The target was peptidoglycan-recognition protein 1 from the beetle Holotrichia diomphalia. Its site comprised the N-terminal loop, one face of a helix, and neighbouring loops.

Target sequence: TRSGPDLCPTIISKRDWGGNAALRVGYTSKPLERVVIHHTVTPECANEARCSSRMVSMQNYHMDELGYDDISYNFVIGGDGRVYEGVGWHKKGSHSPGWDSQSIGIAFIGDFTNKLPSREMLDAAKDLIVCAIELGELTRGYKLLGARNVKATKSPGDKLYREIQNWEGFTRRP

The binder was a nanobody (VHH) of 122 residues, with this starting sequence: DVQLVESGGGLVQAGGSLRLSCAASGFTFSTYAMYWGRQAPGKGREWVSGISAFTGRTAYASSVKGRFTISRDNAKNTLYLQMNNLKPEDTALYYCARLDVSRRGRSSNFYWGQGTQVTVSS

In silico complex, binder last:
Amino acid sequence: TRSGPDLCPTIISKRDWGGNAALRVGYTSKPLERVVIHHTVTPECANEARCSSRMVSMQNYHMDELGYDDISYNFVIGGDGRVYEGVGWHKKGSHSPGWDSQSIGIAFIGDFTNKLPSREMLDAAKDLIVCAIELGELTRGYKLLGARNVKATKSPGDKLYREIQNWEGFTRRP
Amino acid sequence: DVQLVESGGGLVQAGGSLRLSCAASGFTFSTYAMYWGRQAPGKGREWVSGISAFTGRTAYASSVKGRFTISRDNAKNTLYLQMNNLKPEDTALYYCARLDVSRRGRSSNFYWGQGTQVTVSS
Repeated sequence: TRSGPDLCPTIISKRDWGGNAALRVGYTSKPLERVVIHHTVTPECANEARCSSRMVSMQNYHMDELGYDDISYNFVIGGDGRVYEGVGWHKKGSHSPGWDSQSIGIAFIGDFTNKLPSREMLDAAKDLIVCAIELGELTRGYKLLGARNVKATKSPGDKLYREIQNWEGFTRRP
Repeated sequence: DVQLVESGGGLVQAGGSLRLSCAASGFTFSTYAMYWGRQAPGKGREWVSGISAFTGRTAYASSVKGRFTISRDNAKNTLYLQMNNLKPEDTALYYCARLDVSRRGRSSNFYWGQGTQVTVSS
């Protein structure tokens, strides 16, 4: 891009957290117009080693039990405030049927029904979104949605859902 | 109406310090990454530094790393550049910048201020 110095958050690559290669890769055309926020409803993690273990377990579950070609999300925010690469940029996730090819799926590790993610987690997700715009991966006029706005789920949990309603681009209409 | 107004430039001897400010208005400052760039006489514009919107992550051109510090005060809608150990090579018109994209989201340009002149004498 022409966005100047690289201000994107450090993204822990699939290789670095120990992920398996995708079985099949679907690609998207940038820029995308939507971000969909999820929570994982899995145990939290407080450091890179534990968050990497959570990522491995999540990928195994998605691939082995749910039959997906890869972990379902584009990116995942760990309780350590780090961003973990899921399927990554330019690739179709498996997080929101009918919307995967038109959105970036970002999931917070944990259950955020009755509590918020930490400030570090929230800020990391927001900076990732700004980075996506600067890289040309996401339009500036993007729609920000919770998973519940695009499928039958309570994700990203009531507390996180109330929080994201204050975020730029929030809409209930995909 | 987006406005970026730089100030704090001036004439300073080599080894000296200056602090630049950029007052922002007409947009939600706290949600944008912000940048400093500069243009020396007869040269193209180059990036100097940037700061992220939320985590405060910073980046610097190698020529200024260790001497310049970017910061922001979201409550005052103000971006800063602390410049220490200034060198004659730092002489330039300094601009603050924000990404300027259409509502359809194509990133193609930055919104630049008018700039503030920094002149470093030997």

Numbering is sequential along each chain and follows no antibody scheme. All structures and outcomes described here were computed, and none was measured in an experiment.

In the starting complex, Ser52, Phe54 and Thr55 of the binder's CDR2 loop gathered around Asp127 on the target helix. Binder Tyr35, Trp47, Arg57, Ala59 and Phe110 lay along the N-terminal loop. Binder Tyr35 and Leu99 met target Glu134, while binder Tyr32 and Val101 met target Arg140. Each candidate was made from the running best, initially this design, and compared with it. Its swaps were kept only if it was superior.

Leucine in place of Ser107, in CDR3, left predicted binding about the same. The serine had no steady partner, whereas the leucine rested against target Arg2. Elsewhere, binder Tyr32 lost its hold on target Arg140, so gains and losses may have cancelled.

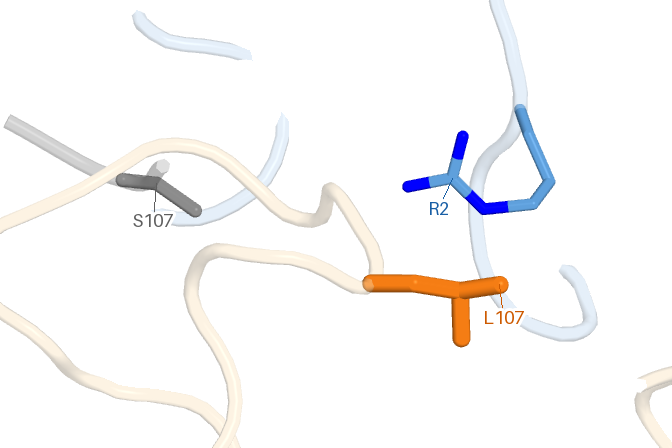
Leucine (orange) in place of Ser107 (gray) with target Arg2 (blue), the old binder laid onto the new pose. In every panel, a dashed line is a polar contact in that particular model; the text goes by what most predictions agree on, which may be fewer bonds.

Histidine in place of Tyr35 in CDR1, with leucine in place of Arg57 in CDR2, had a neutral predicted effect. The histidine still lay against target Pro5 and Leu7 but lacked the hydrogen bond to Glu134. The leucine stayed on target Leu7 and traded a backbone hydrogen bond to Cys8 for packing. The pose shifted, and a new salt bridge between binder Glu46 and target Arg2 may have offset the losses.

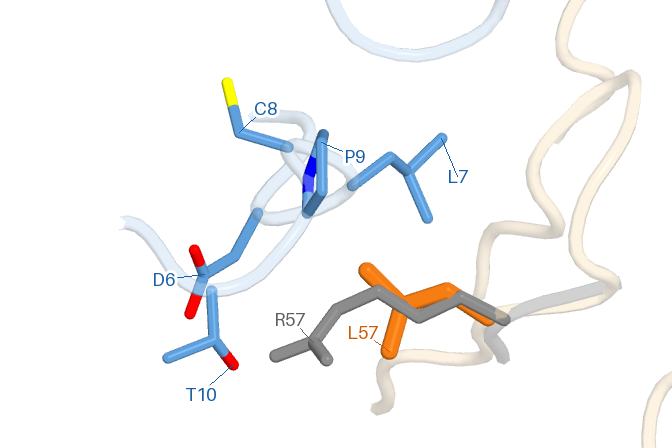
Leucine in place of Arg57, with target Asp6 through Thr10.

Arginine in place of Phe54, in CDR2, was predicted to destabilize the complex greatly. The ring had covered target Asp123, Lys126, Asp127 and Val130, and its backbone had hydrogen-bonded to Asp127. No reliable pose emerged with arginine. Despite the nearby acids, this stretch of helix probably suited a flat, nonpolar ring better than a flexible, charged chain.

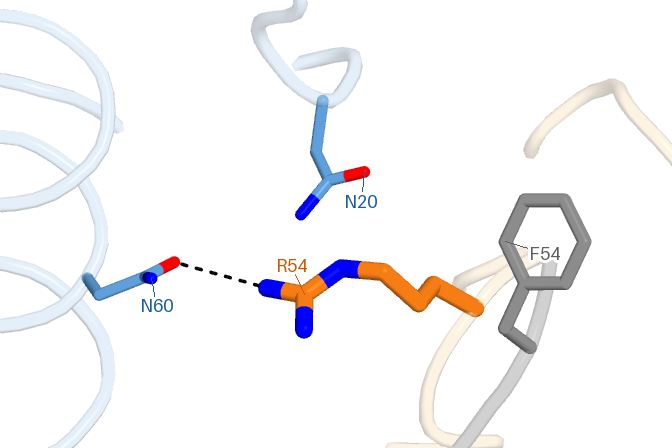
Arginine in place of Phe54, with target Asn20 and Asn60 and the old binder laid onto the new pose.

With leucine in place of Gly105, in CDR3, the candidate was about level with the running best. The glycine had only grazed target Thr139, and the leucine did little more at Thr139 and Arg140. In a shifted pose, binder Asp100 gained a salt bridge to target Arg140 as binder Tyr32 let go of it, apparently an even exchange.

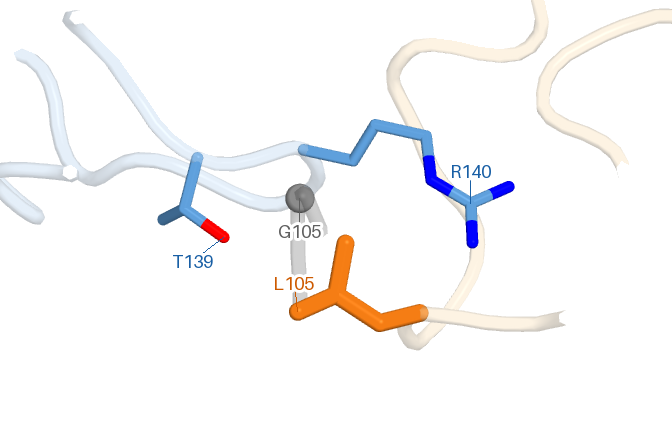
Leucine in place of Gly105, with target Thr139 and Arg140 and the old binder superposed on the new pose.

Asparagine in place of Tyr35 was predicted neither to stabilize nor to destabilize the complex. The short amide gave up the packing on target Pro5 and the hydrogen bond to Glu134, and only brushed Leu7. Binder Ala33 settled against that leucine and binder Ala53 gained a backbone hydrogen bond to target Asp127, suggesting that other residues could compensate for the ring.

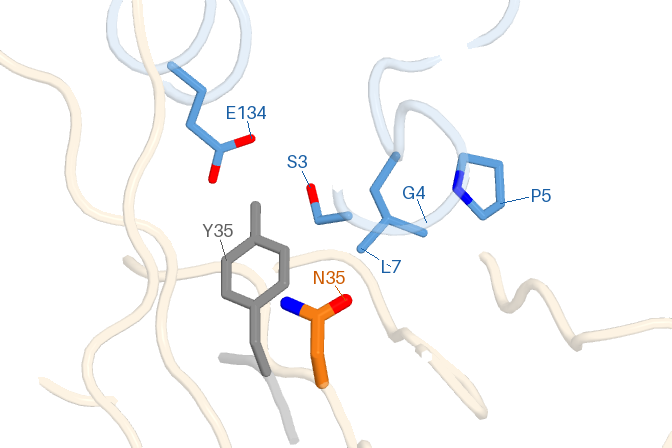
Asparagine in place of Tyr35, with target Pro5, Leu7 and Glu134.

Glutamate in place of Thr31, in CDR1, made no appreciable difference by the score. The threonine had skimmed target Val130 and Glu168, and the swap put a negative charge near that acid. Any repulsion may have been softened by water at the rim of the interface, or balanced by new hydrogen bonds to the target's N-terminal loop.

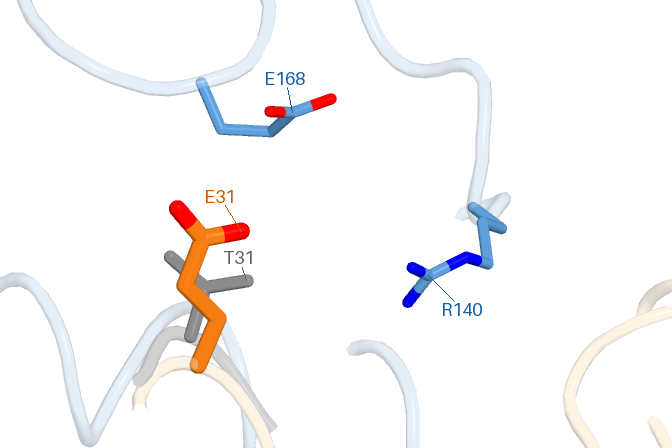
Glutamate in place of Thr31, with target Arg140 and Glu168.

Leucine in place of Tyr35, tryptophan in place of Ile51 and histidine in place of Thr55 gave a far poorer predicted binder, which could not be placed with confidence. In CDR2, Ile51 had scarcely reached target Leu7, but Thr55 had hydrogen-bonded to target Asp127 through both side chain and backbone. Losing that small hydroxyl side chain or crowding the loop with larger rings were plausible causes, although no swap was isolated.

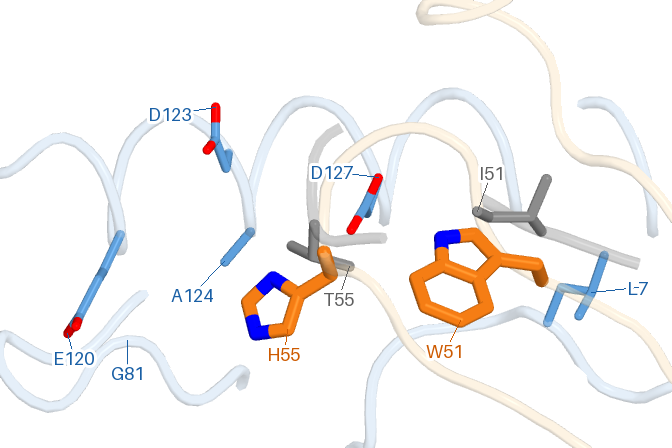
Histidine in place of Thr55 and tryptophan in place of Ile51, with target Leu7, Asp123, Ala124 and Asp127.

Asparagine in place of Thr31 had a positive predicted effect, and this candidate became the running best. The threonine's glancing contacts with target Val130 and Glu168 gave way to no steady contact, and binder Tyr32 lost its hydrogen bond and packing with target Arg140. The contacts did not explain the gain.

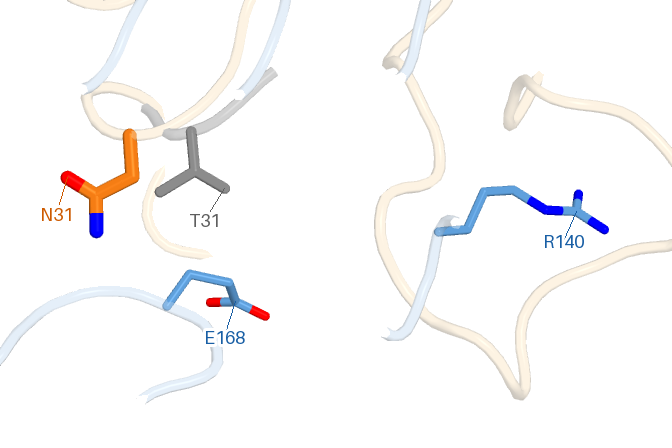
Asparagine in place of Thr31, with target Arg140 and Glu168.

Leucine in place of Arg103 and tyrosine in place of Ser108, both in CDR3, left predicted stability essentially unchanged. Packing at position 103 moved from target Gly141 to Arg140. The tyrosine reached further than the serine, lying against target Glu134 and hydrogen-bonding to the backbone of Ile133 and Gly136. Added contacts alone were thus no guarantee of improvement.

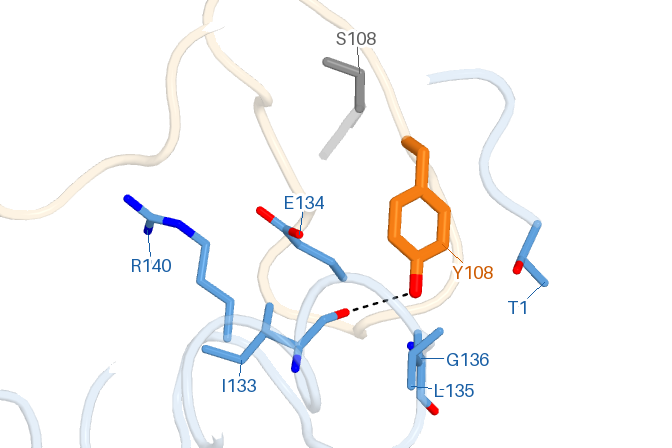
Tyrosine in place of Ser108, with target Ile133 through Gly136 and Arg140.

A candidate with asparagine in place of Thr55 and alanine in place of Ser107 was far inferior by the score. Asn55 kept a side-chain hydrogen bond to target Asp127 but lost the backbone bond and the packing on Asp123 and Asp127. Binder Ser52 and Phe54 also lost their bonds to target Asp127. Since position 107 made almost no contact and had tolerated leucine, disruption of this CDR2 network was the likelier cause.

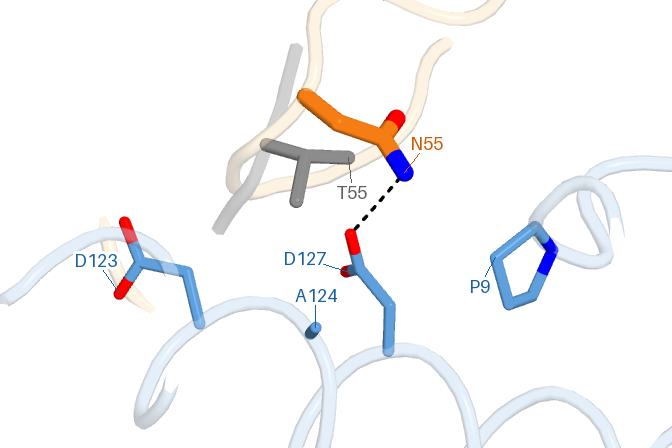
Asparagine in place of Thr55, with target Pro9, Asp123, Ala124 and Asp127.

Leucine in place of Val101, tyrosine in place of Asn109 and alanine in place of Phe110, all in CDR3, had no net predicted effect. Leu101 extended the valine's packing on target Ile133 to Val130 and formed a backbone hydrogen bond with Gly141. Position 109 remained without a steady partner, and Ala110 lost the ring's contact with target Ser3 and Gly4. A gain on one side of the site may have paid for a loss on the other.

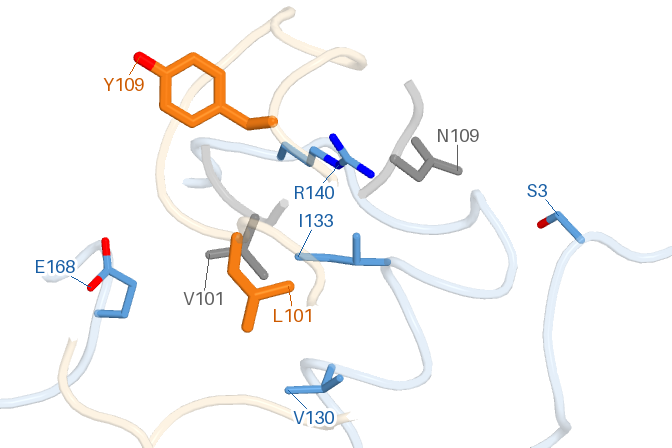
Leucine in place of Val101 and tyrosine in place of Asn109, with target Ser3, Val130, Ile133 and Arg140.

Valine in place of Ile51, arginine in place of Ala59 and proline in place of Ser107 were together predicted to destabilize the complex. The original residues had touched the target only lightly. The binder now adopted a different pose, with Arg59 forming a salt bridge to target Asp64 and Pro107 lying against target Thr42, Ser57, Met58 and Tyr61. The long arginine may not have fitted beside the N-terminal loop, or the proline may have reshaped CDR3.

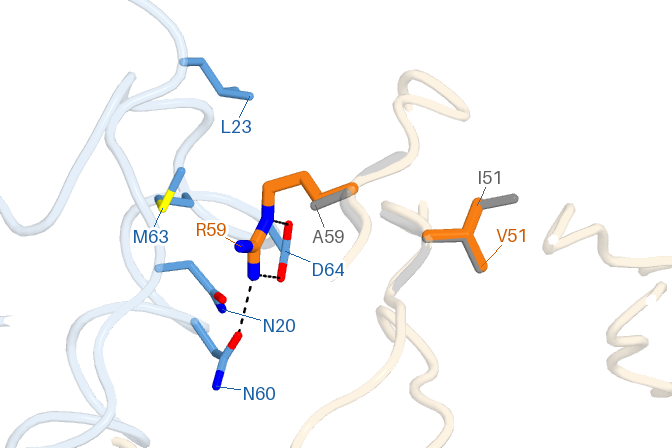
Arginine in place of Ala59 and valine in place of Ile51, with target Leu23, Asn60, Met63 and Asp64 and the old binder laid onto the new pose.

Tryptophan in place of both Thr58 in CDR2 and Val101 in CDR3 had a negative predicted effect. Trp58, like the threonine, hardly met target Leu7. Trp101 spread from target Ile133 onto Val130 and Arg140, adding a backbone hydrogen bond to the latter. These contacts did not account for the decline, though accommodating the bulky rings may have carried a cost.

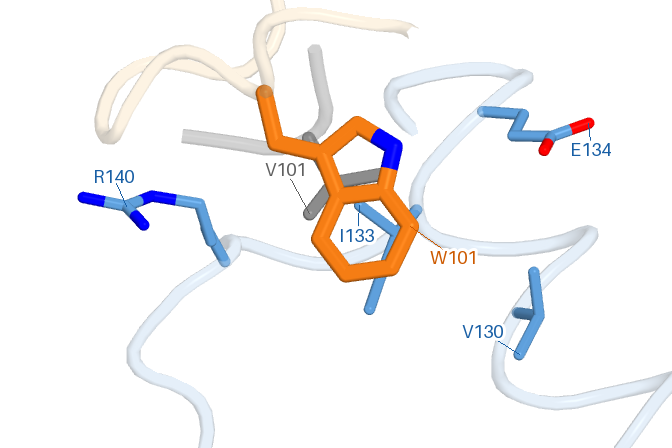
Tryptophan in place of Val101, with target Val130, Ile133, Glu134 and Arg140 and the old binder superposed on the new pose.

Asparagine in place of Asp100 and tyrosine in place of Phe110 gave a better predicted binder, and both CDR3 swaps were carried forward. Position 100 surrendered its salt bridge and packing with target Arg140. Tyr110 kept a ring against target Ser3 while adding hydrogen bonds to Ser3, Glu134 and the backbone of Ser3 and Gly4. A hydroxyl plausibly suited these polar surroundings, but the credit belonged to the pair.

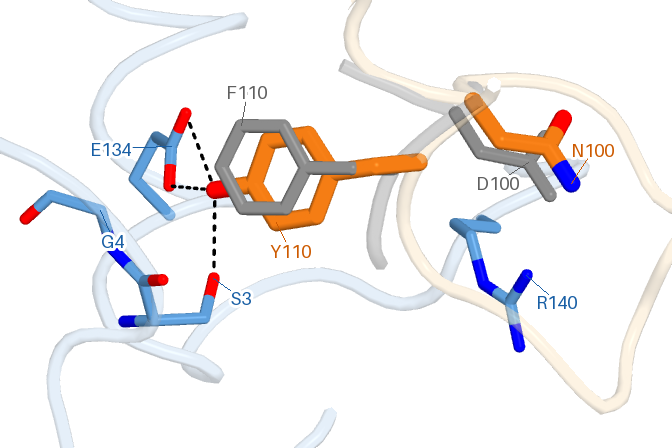
Tyrosine in place of Phe110 and asparagine in place of Asp100, with target Ser3, Gly4, Glu134 and Arg140.

Methionine in place of Arg57, with tryptophan in place of Leu99 in CDR3, was about equal to the running best by the score. The methionine exchanged a hydrogen bond to the backbone of target Cys8 for nonpolar contact along Leu7, Cys8 and Pro9. The tryptophan stayed on target Glu134, bonded to its backbone and reached Arg2. Binder Val101 lost contact with target Ile133, which may have offset these additions.

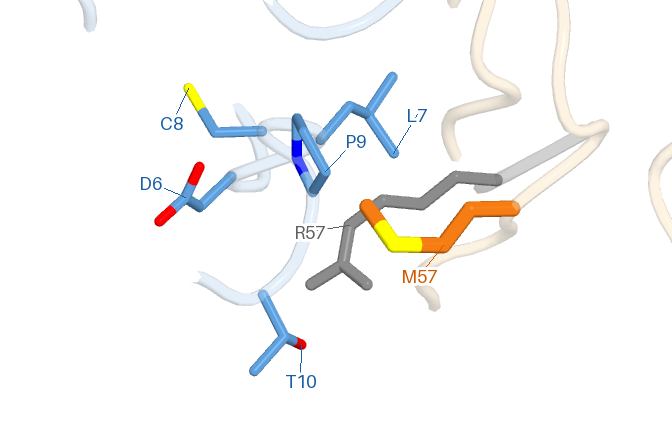
Methionine in place of Arg57, with target Asp6 through Thr10.

For tryptophan in place of Phe54 with asparagine in place of Thr55, the predicted effect was strongly negative. The original pair had packed against target Asp123 and Asp127 and hydrogen-bonded to the latter, whereas the new pair yielded no dependable pose. Asn55 had also appeared in an earlier large loss, so the bigger ring could not be blamed separately.

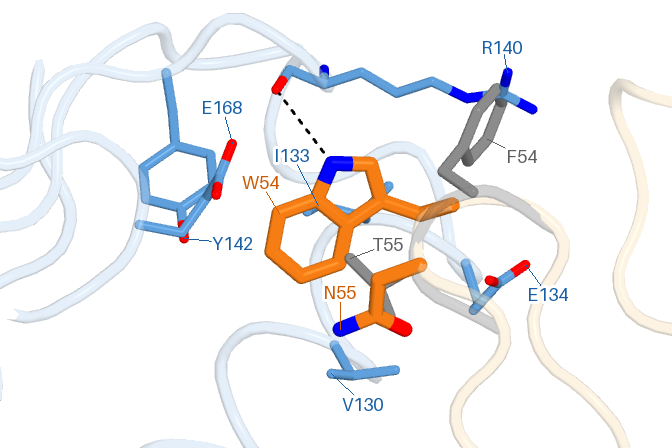
Tryptophan in place of Phe54 and asparagine in place of Thr55, with target Val130, Ile133, Glu134 and Arg140 and the old binder laid onto the new pose.

Phenylalanine in place of Leu99, glutamate in place of Arg103 and serine in place of Asn109 were predicted to stabilize the complex greatly, and all entered the running best. Phe99 extended the leucine's packing on target Glu134 to Ile133. Glu103 only skirted target Thr139 and Arg140, and Ser109 lost the asparagine's hydrogen bond to that arginine. Broader cover of the helix and a negative charge near target Arg140 may both have helped, but the modest contact changes did not fully explain so large a gain.

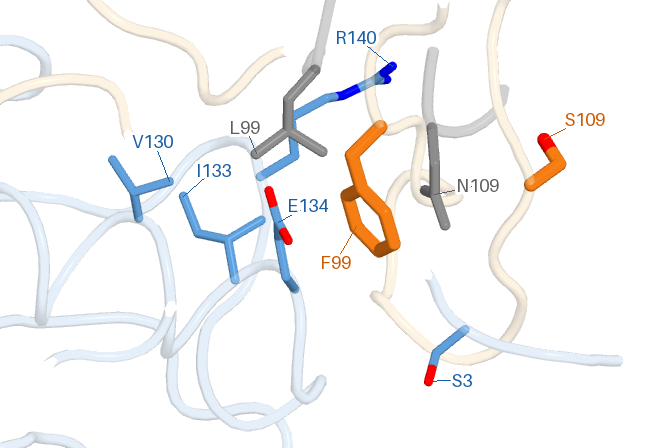
Phenylalanine in place of Leu99 and serine in place of Asn109, with target Ser3, Ile133, Glu134 and Arg140.

Tryptophan in place of Tyr35 produced a comparable predicted binder. The new ring stayed on target Gly4, Pro5 and Leu7, but left Glu134 and hydrogen-bonded to the backbone of Pro5 instead. As with histidine and asparagine, the tyrosine's bond to target Glu134 appeared dispensable.

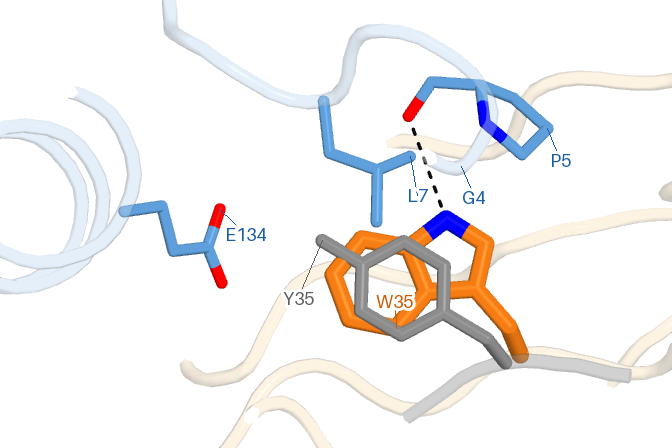
Tryptophan in place of Tyr35, with target Gly4, Pro5, Leu7 and Glu134.

With asparagine in place of Ala33 in CDR1 and tryptophan in place of Tyr110, the candidate was superior by the score and became the running best. Where the alanine had made only marginal contact, Asn33 packed against target Leu7 and Glu134 and hydrogen-bonded to the glutamate. Trp110 traded a hydrogen bond to the backbone of target Gly4 for packing on Arg2 and Gly4. Either swap could have improved the fit between the helix and the N-terminal loop.

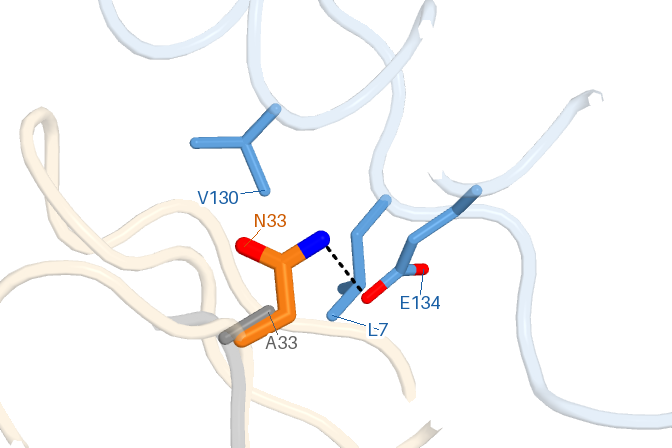
Asparagine in place of Ala33, with target Leu7, Val130 and Glu134.

That candidate was the best overall, a far better predicted binder than the start, with a confidently modelled interface. It carried Asn31, Asn33, Phe99, Asn100, Glu103, Ser109 and Trp110. In its model, Asn31 hydrogen-bonded to target Glu168, and the Glu103 backbone paired with that of target Arg140 and Gly141. Phe99 now rested on target Arg2 and Glu134, leaving target Ile133 to binder Val101.

Final sequence: DVQLVESGGGLVQAGGSLRLSCAASGFTFSNYNMYWGRQAPGKGREWVSGISAFTGRTAYASSVKGRFTISRDNAKNTLYLQMNNLKPEDTALYYCARFNVSERGRSSSWYWGQGTQVTVSS

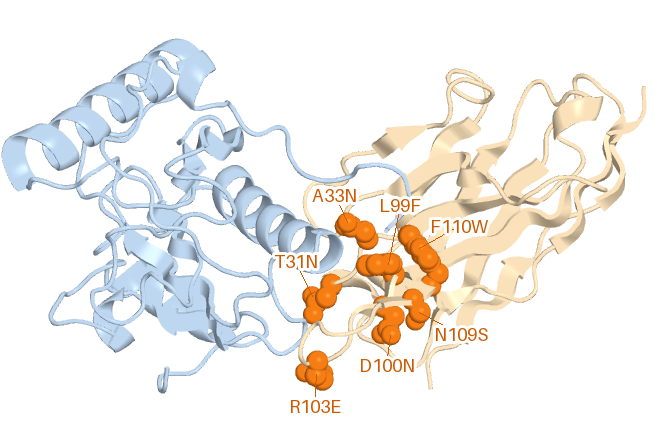
The whole final complex, with the target pale blue, the binder pale orange and side chains that differ from the start as orange spheres.

Above all, the predictions favored an intact CDR2 around target Asp127, with small hydroxyl side chains at binder positions 52 and 55 and phenylalanine at 54 lying on the helix. Between target Glu134 and the N-terminal loop, they favored a small hydrogen-bonding amide at binder position 33, phenylalanine at 99 and tyrosine or tryptophan at 110, although each arrived alongside other swaps. Binder Trp47, never varied, covered the N-terminal loop, and a modest nonpolar side chain at 101 sufficed for target Ile133. Asparagine at binder position 31 was the only swap shown to help on its own, while Asn100, Glu103 and Ser109 were favored as parts of combinations. Binder positions 35 and 57 accepted several side chains. The predictions argued against replacing binder Phe54 or Thr55, against combinations that put bulky residues at 51, 58 or 59, and against judging a swap by its added contacts alone.